# Designing a minibinder against an SRPBCC family protein

Target, an SRPBCC family protein: MSVTRRRMQCSPADVAEVVADGWLFPSWVVGASRMRAVDDAWPAVGAQLHHSFGSWPVLIDDETTMLEWDPPRRVVMQPKGWPIGEARVTLEVRTLPDGCEVRMTEEAVRGPGRLVPAPVMDVLLHARNVETLRRLAYLAEGRHAGRG

Starting minibinder: MSEEEKIEKIKEEIFEIFDKVQDPDEDPTLSIGVGEGVVTILVEEISKKTLEKFLKALKEAGFKIVKMVVVIAYGDYVNAFIILKFEED

Predicted structure:
């Protein structure tokens, strides 16, 4: 499975706030093309995001469940169909002198993602995960700047 | 040591190597996967100078670069996809 890491010019709390706002999920998670609903309890453990994967008109409805919410340091989420089976996504955030560092770990839990040849799957997953963290940085850094 | 533990150790080693050469004025995004005896790396928005230091440090640590694709991003920054093999001795 993959581990993706990026420095961000914001606090760990700025990152956690983006994750806590479930309606932002399609704005940073590459492949999540729309949000259908956010459980009122999000980001509490057990709460779900109801989103869709794909590009119109080929869309697959999906849900992501919060498994661990330990802001601002650690978040674990589990989408059901991401994008080739159920996966577990861990975000870990550590403080740096000039900001923070976000580490995203993705592990396949169920489904065909465990069977795809590693080099081909790794290219696709690396590209998606690098862009996802770039988008997360834009949102979190935008919140940081808005605070002043 | 289980295969999963070996894989995790390799990922952490590569992150440690990258930390030693990373320029504090740069914020590249680094993605690492390990499987089937190979390491795949995508690094985006890295300077050519920092990439050269990273490749040198990887070789010194015993990784063999099997393939690398480098695409110009902008200015002196590039995106690199790297395939490594790791061998003992």
């Amino acid at each position: 499975m993959s581990v993706t890491r990026r420095r961000m010019q914001c606090s760990p709390a700025d990152v956690a706030e983006v994750v806590a706002d479930g309606w932002l999920f399609p704005s940073w998670v590459v492949g999540a093309s729309r949000m259908r609903a956010v459980d009122d309890a999000w980001p509490a453990v057990g709460a779900q995001l109801h989103h869709s994967f794909g590009s119109w008109p080929v869309l697959i409805d999906d849900e992501t469940t919060m498994l661990e919410w330990d802001p601002p340091r650690r978040v674990v989420m589990q989408p059901k169909g991401w994008p080739i089976g159920e996966a577990r996504v861990t975000l870990e955030v550590r403080t740096l002198p000039d900001g923070c560092e976000v580490r995203m770990t993705e592990e396949a839990v169920r489904g065909p993602g465990r069977l795809v040849p590693a080099p081909v799957m790794d290219v696709l997953l690396h590209a998606r995960n690098v862009e996802t963290l770039r988008r997360l940085a834009y949102l979190a850094e935008g919140r940081h700047a808005g605070r002043g | 040591m289980s295969e999963e533990e070996k894989i995790e150790k390799i990922k952490e080693e590569i992150f440690e190597i990258f930390d030693k050469v990373q320029d504090p004025d740069e914020d590249p995004t680094l993605s690492i996967g390990v499987g089937e005896g190979v390491v795949t790396i995508l690094v985006e928005e890295i300077s050519k100078k920092t990439l050269e230091k990273f490749l040198k440090a990887l070789k010194e640590a015993g990784f063999k670069i099997v393939k690398m694709v480098v695409v110009i991003a902008y200015g002196d920054y590039v995106n690199a996809f790297i395939i490594l093999k790791f061998e003992e001795d």

All structures and binding effects described here are predicted by computation, and none has been measured.

## E45R

What happens when binder E45, on strand 2, reverses its charge? E45R leaves predicted binding about the same. The glutamate forms a salt bridge with target R134, while the arginine finds no lasting partner, and binder Q22 loses contact with target R7. The bridge appears dispensable, but the starting design remains the reference, the best design so far.

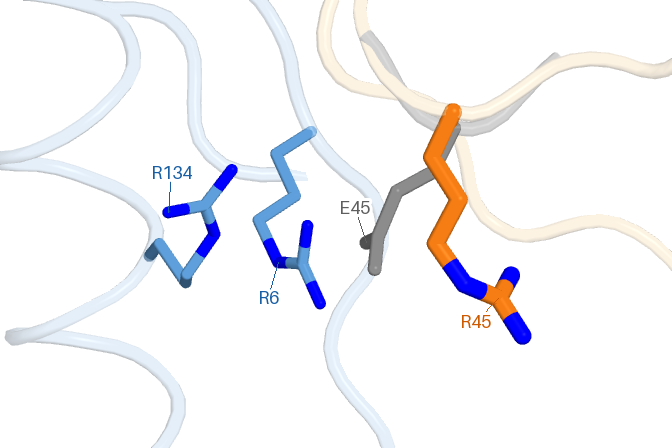
E45R near target R6 and R134, with the old side chain gray, the new one orange and target residues blue. These views use one predicted model apiece and draw its polar contacts as dashes; only those that persist from model to model count as bonds in the text.

## E8L + I41L

How do leucines fare in the binder's first helix and second strand? E8L + I41L is predicted to impair binding and is dropped. Position 8 makes no consistent target contact either way, and both side chains at 41 only graze target H126. The contacts do not explain the loss.

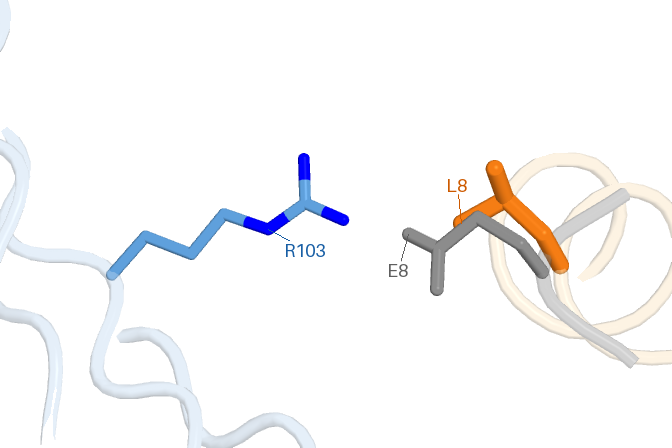
E8L beside target R103.

## Q22K + T40A

What follows from a lysine in the loop after helix 1 and an alanine on strand 2? Q22K + T40A is predicted to impair binding severely, and the binder can no longer be placed reliably. In the reference, binder Q22 rests against target R7, and binder T40 hydrogen-bonds to target D122 and H126. Alanine lacks threonine's hydroxyl, a plausible cause, though the lysine may contribute.

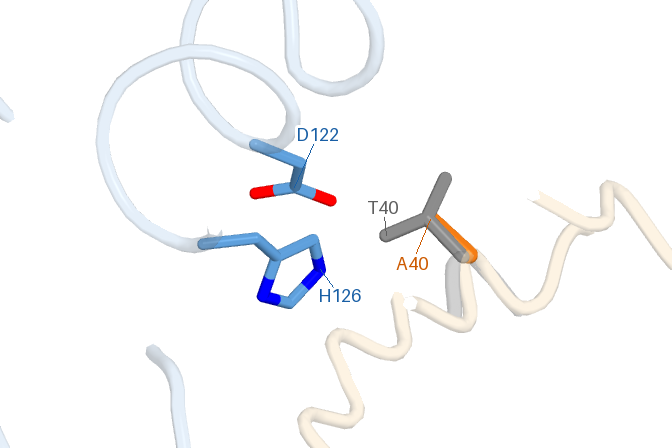
T40A laid onto the earlier design's pose, with target D122 and H126.

## E8Q

Does the charge at binder position 8 matter? With E8Q, predicted binding hardly moves. The glutamate has no regular partner, and the glutamine merely brushes target M1. This helix position seems peripheral, and the reference keeps E8.

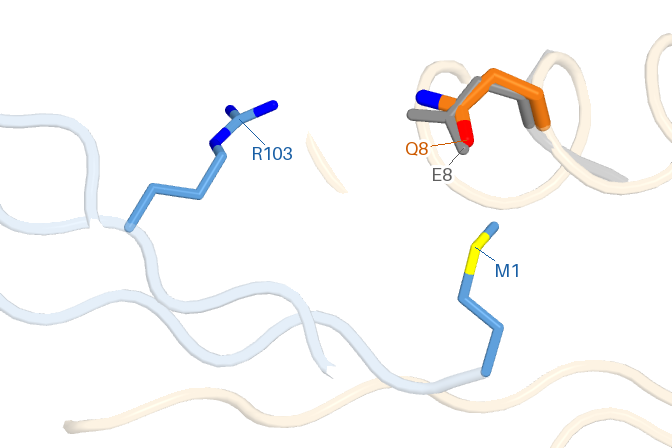
E8Q with target M1 and R103.

## E12K + T29D + I41V

What if helix 1 and the first two strands change together? E12K + T29D + I41V is predicted to impair binding greatly, leaving no trustworthy model of the complex. In the reference, binder E12 pairs with target R103, which a lysine could repel. Binder T29 hydrogen-bonds to target R6 and lies against target V130, a nonpolar neighbor that may suit aspartate poorly. Binder I41 hardly reaches the target. The trial cannot separate these effects.

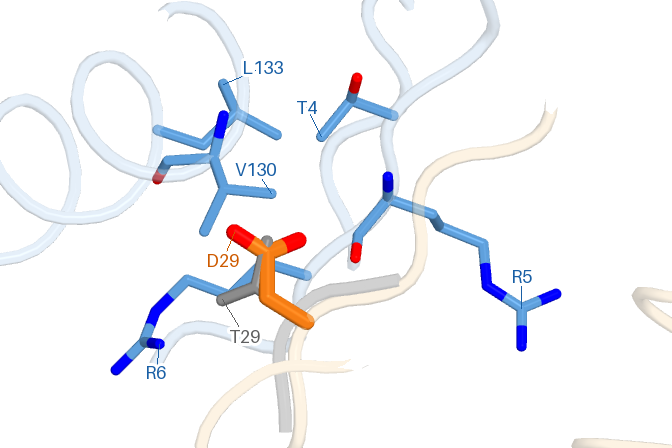
T29D laid onto the earlier design's pose, with target T4, R5, R6, V130 and L133.

## F15Y

How much difference can a hydroxyl make? F15Y is predicted to impair binding sharply, with no dependable placement of the binder. Binder F15, in helix 1, sits against target V3 and R5. Tyrosine keeps the ring, so the likely explanation is that its hydroxyl finds too little room or no polar partner. We stay with phenylalanine.

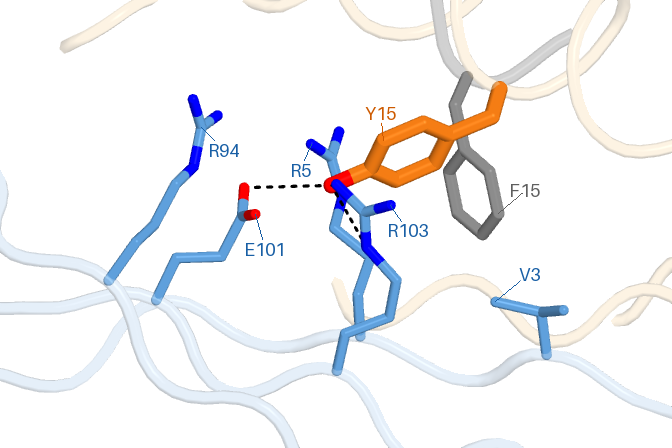
F15Y among target V3, R5, R94, E101 and R103.

## P24R + I32L

What do a loop arginine and a strand 1 leucine bring? P24R + I32L makes little difference to predicted binding, so the reference stands. Binder P24 skims target R7, and the arginine skims both R7 and D98. Binder position 32 keeps its backbone hydrogen bonding with target V3. Such strand pairing uses main-chain atoms, which probably explains why a similar side chain is tolerated.

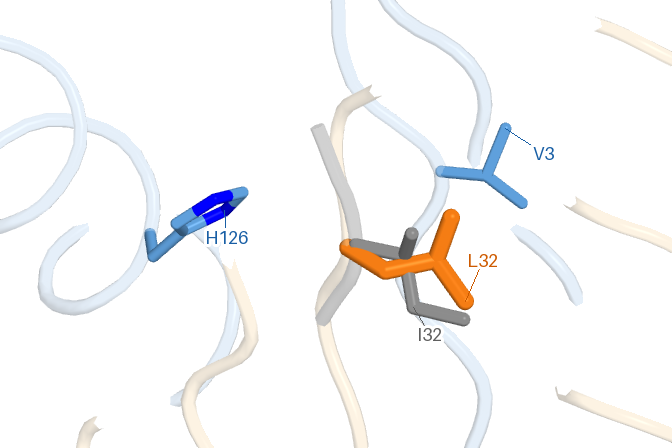
I32L with target V3 and H126.

## F81E

How does an acid do in place of the aromatic ring on binder strand 4? F81E is predicted to impair binding and is set aside. Binder F81 leans on V123 in the target's helix, which the glutamate scarcely reaches. Binder T40 also trades its side-chain hydrogen bond to target H126 for simple packing. A charged group seems a poor match for this nonpolar spot.

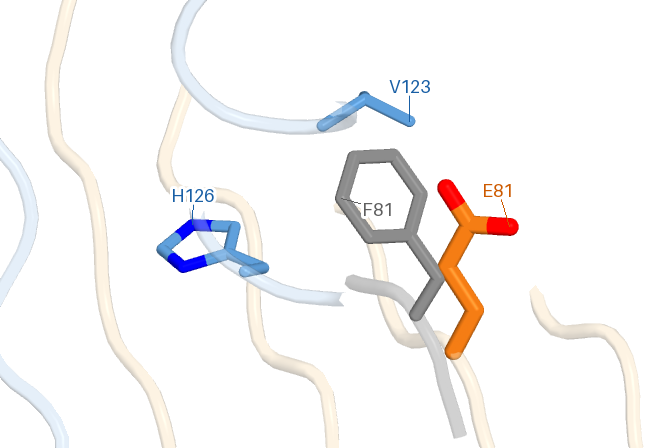
F81E with target V123 and H126.

## K11R + Q22R + L30I

What comes of two arginines and a branched strand residue? K11R + Q22R + L30I is predicted to improve binding and becomes the reference.

In helix 1, binder R11 lies against target V3 as the lysine did, now near target R103. Binder R22 keeps the loop's contact with target R7, although its charge sits near target R5 and R7. Binder I30 preserves backbone pairing with target R5. These contacts do not account for the gain, since neighboring positive charges usually repel. Isoleucine favors strands and might steady strand 1, but no mutation can be credited individually.

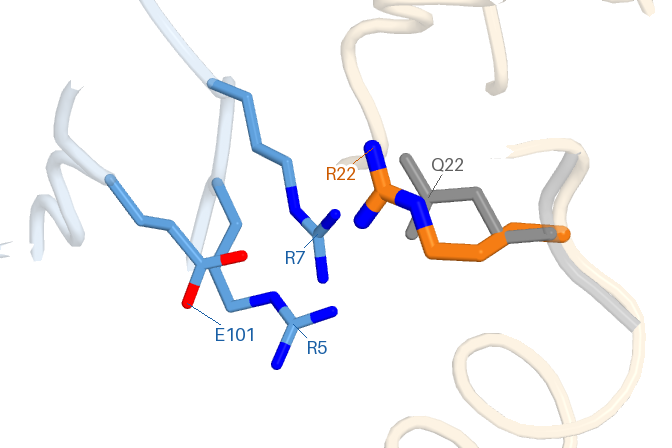
Q22R with target R5, R7 and E101.

## F18Q + D19Q + F81W

How does the binder respond to two glutamines in helix 1 and a larger ring on strand 4? A large loss of binding is predicted for F18Q + D19Q + F81W, which is discarded. Binder position 18 loses its faint contact with target R5, position 19 gives up its salt bridge to R5, and W81 fails to hold the contact with target V123.

New interactions, including a bridge from binder E8 to target R103, do not compensate. Both replacements of F81 weaken the V123 contact, although here the glutamines may share the blame.

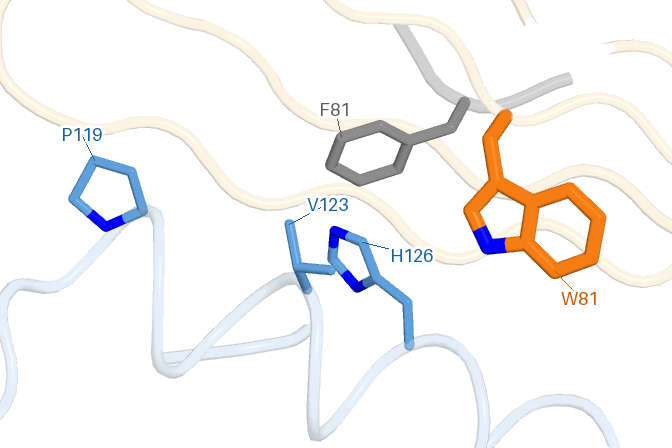
F81W with target P119, V123 and H126.

## P28K

Does the loop proline just before binder strand 1 matter? P28K is predicted to impair binding, so proline stays. Either residue makes only glancing contact with target R5 and R6, but neighboring binder D27 loses its backbone hydrogen bond to R6 and comes near the like charge of target E141. Proline's rigidity may help position this loop.

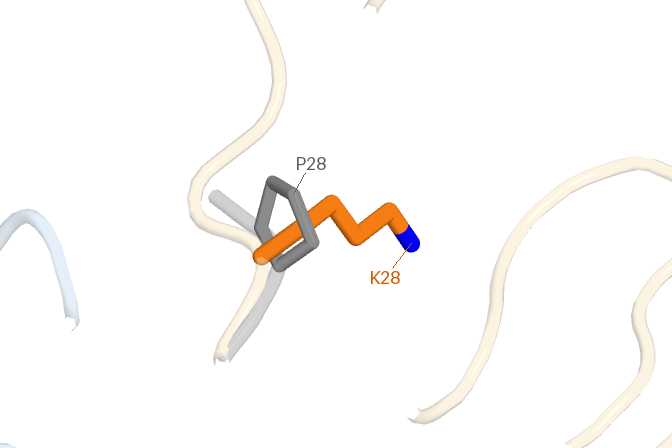
P28K, with no target residue close enough to be drawn.

## R22K + D27Y

What about a lysine and a tyrosine in that same loop? Predicted binding is essentially unchanged by R22K + D27Y, and the reference is retained. Binder K22 stays near target R5 and R7 but no longer rests on R7. Binder Y27 keeps the backbone bond to target R6 and exchanges a hydrogen bond with target Q9 for packing against R7 and Q9. Binder P24 gains a backbone bond to R7.

Gains and losses may cancel. Lysine's acceptability here also points toward T40A as the earlier problem, though the surrounding sequence differs.

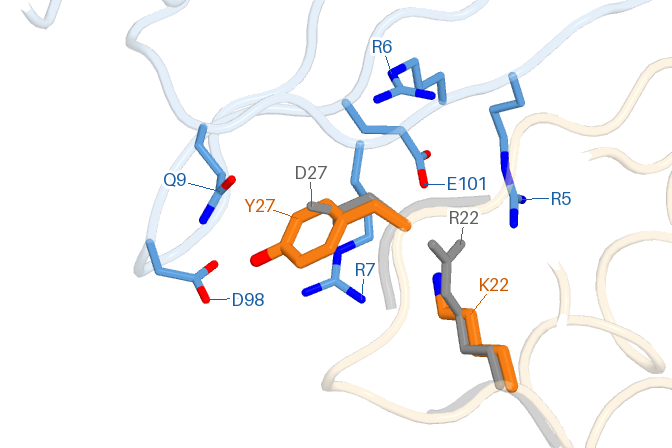
D27Y and R22K with target R5, R6, R7, Q9, D98 and E101.

## D27N

What if binder position 27 keeps its size and loses its charge? D27N is predicted to improve binding, giving a new reference. The aspartate hydrogen-bonds to target Q9 and, through its backbone, to target R6. The asparagine instead bonds to the backbone of target R7 and nestles against that residue. Its amide can both donate and accept hydrogen bonds, which may suit the exposed strand edge. Neutrality alone seems insufficient, as the tyrosine-containing pair brought no gain.

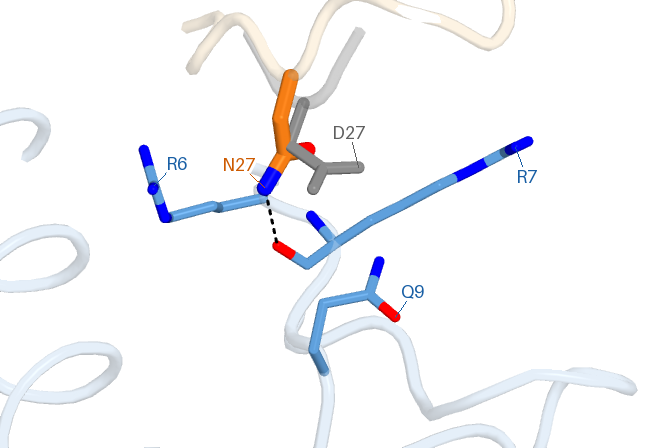
D27N with target R6, R7 and Q9.

## I7K

Does a positive charge early in binder helix 1 have an effect? I7K neither helps nor harms predicted binding appreciably. Neither side chain engages the target consistently, which fits that result, and the reference keeps I7.

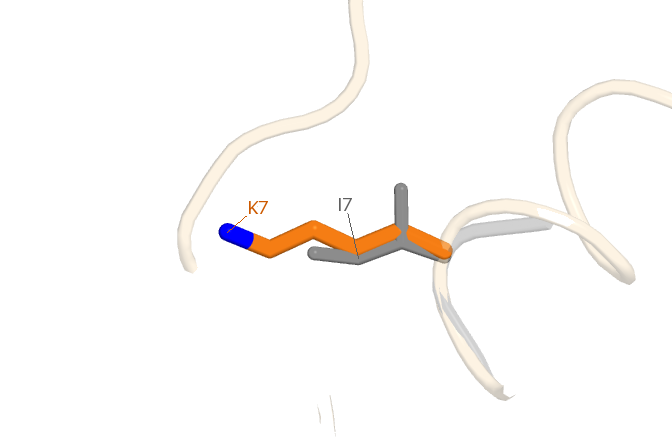
I7K, with no target residue near enough to appear.

## S31N

How does a larger polar residue fare within binder strand 1? S31N is predicted to impair binding heavily and is not kept. Binder S31 hydrogen-bonds to target T4 and H126, linking the target's strand and helix. Asparagine keeps these bonds and adds one to target S2, while binder E45 gains a bridge to target R6.

However, binder T40 loses both its backbone and side-chain bonds to H126. The extra bulk probably disturbs the arrangement around this histidine, so a new hydrogen bond must be weighed against what its neighbors lose.

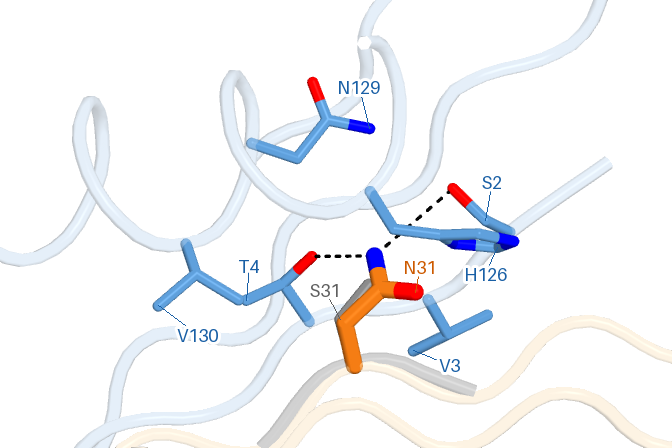
S31N among target S2, V3, T4, H126, N129 and V130.

## R11Y + D19Y + I32T

What do two helix tyrosines and a strand threonine do? R11Y + D19Y + I32T is predicted to impair binding, and the reference holds. Binder Y11 keeps the contact with target V3 and adds packing and a hydrogen bond with target M1. Binder T32 still pairs with the backbone of V3. Binder Y19 lies against target R7 but forfeits the salt bridge to R5. Both trials that remove D19 fare worse, suggesting that the acid matters, though neither isolates it.

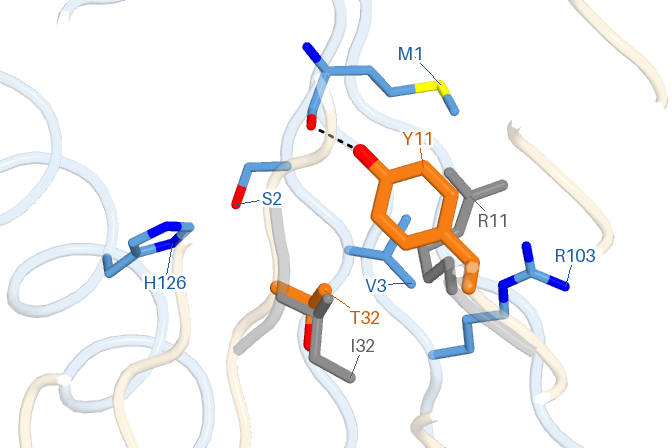
R11Y and I32T with target M1, S2, V3, R103 and H126.

## E44V + I72P

What results from a valine on binder strand 2 and a proline on strand 3? E44V + I72P is predicted to improve binding and takes over as the reference. Binder E44 touches target V130 and bridges to target R134, but also sits near the negative E131. Valine keeps only the V130 contact, plausibly a better nonpolar match without the repulsion.

Binder position 72 has no regular target contact before or after. Elsewhere, hydrogen bonds form from binder S31, G33 and E36 to target S2, H126 and A118, respectively. The fit may have shifted, and either mutation could be responsible.

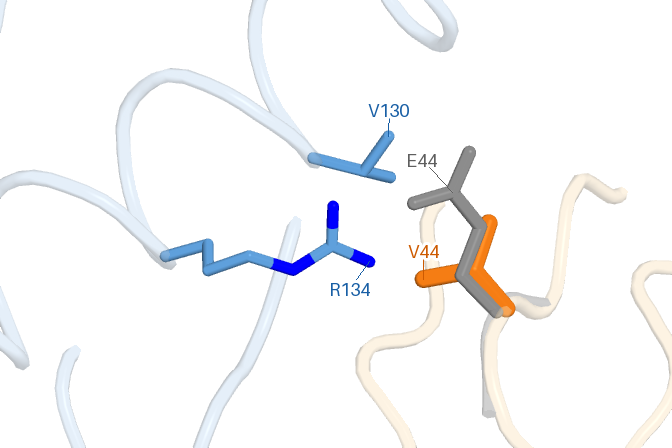
E44V with target V130 and R134.

## What the predictions favor

The best design carries K11R + Q22R + D27N + L30I + E44V + I72P. Its interface is modelled with confidence, and it is predicted to bind far better than the starting design.

Final minibinder: MSEEEKIEKIREEIFEIFDKVRDPDENPTISIGVGEGVVTILVVEISKKTLEKFLKALKEAGFKIVKMVVVPAYGDYVNAFIILKFEED

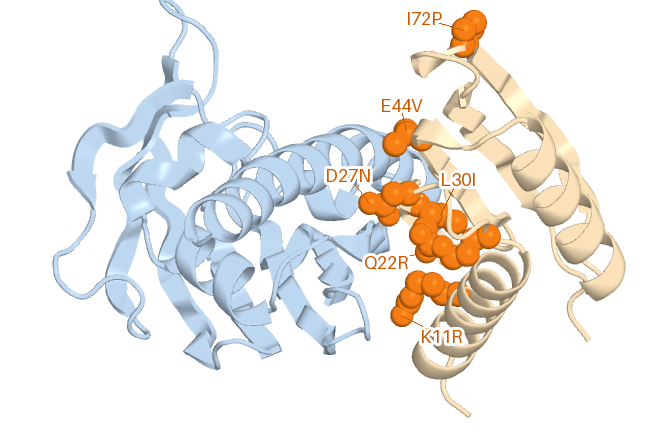
The whole final complex, with the target pale blue, the binder pale orange and side chains that differ from the start as orange spheres.

Along the target's first strand, the predictions favor backbone pairing from binder positions 30 and 32 to target R5 and V3, with branched nonpolar side chains at both. Phenylalanine at binder 15 covers target V3 and R5, while proline at 28 and asparagine at 27 suit the loop beside target R7. Binder E12 and D19 complement target R103 and R5, and T29 bonds to target R6, although these three were only changed in combination.

Along the target's helix, the predictions favor small hydroxyl-bearing residues at binder 31 and 40 around target H126. Nonpolar side chains complete this face, with binder F81 against target V123 and binder L42 and V44 against target V130. Salt bridges to target R134 appear less important.

The changes to avoid are a hydroxyl on the ring at binder 15, extra bulk at 31, lysine at 28 and an acid at 81, along with, less certainly, any that remove D19 or the hydrogen bonds between binder T40 and target H126.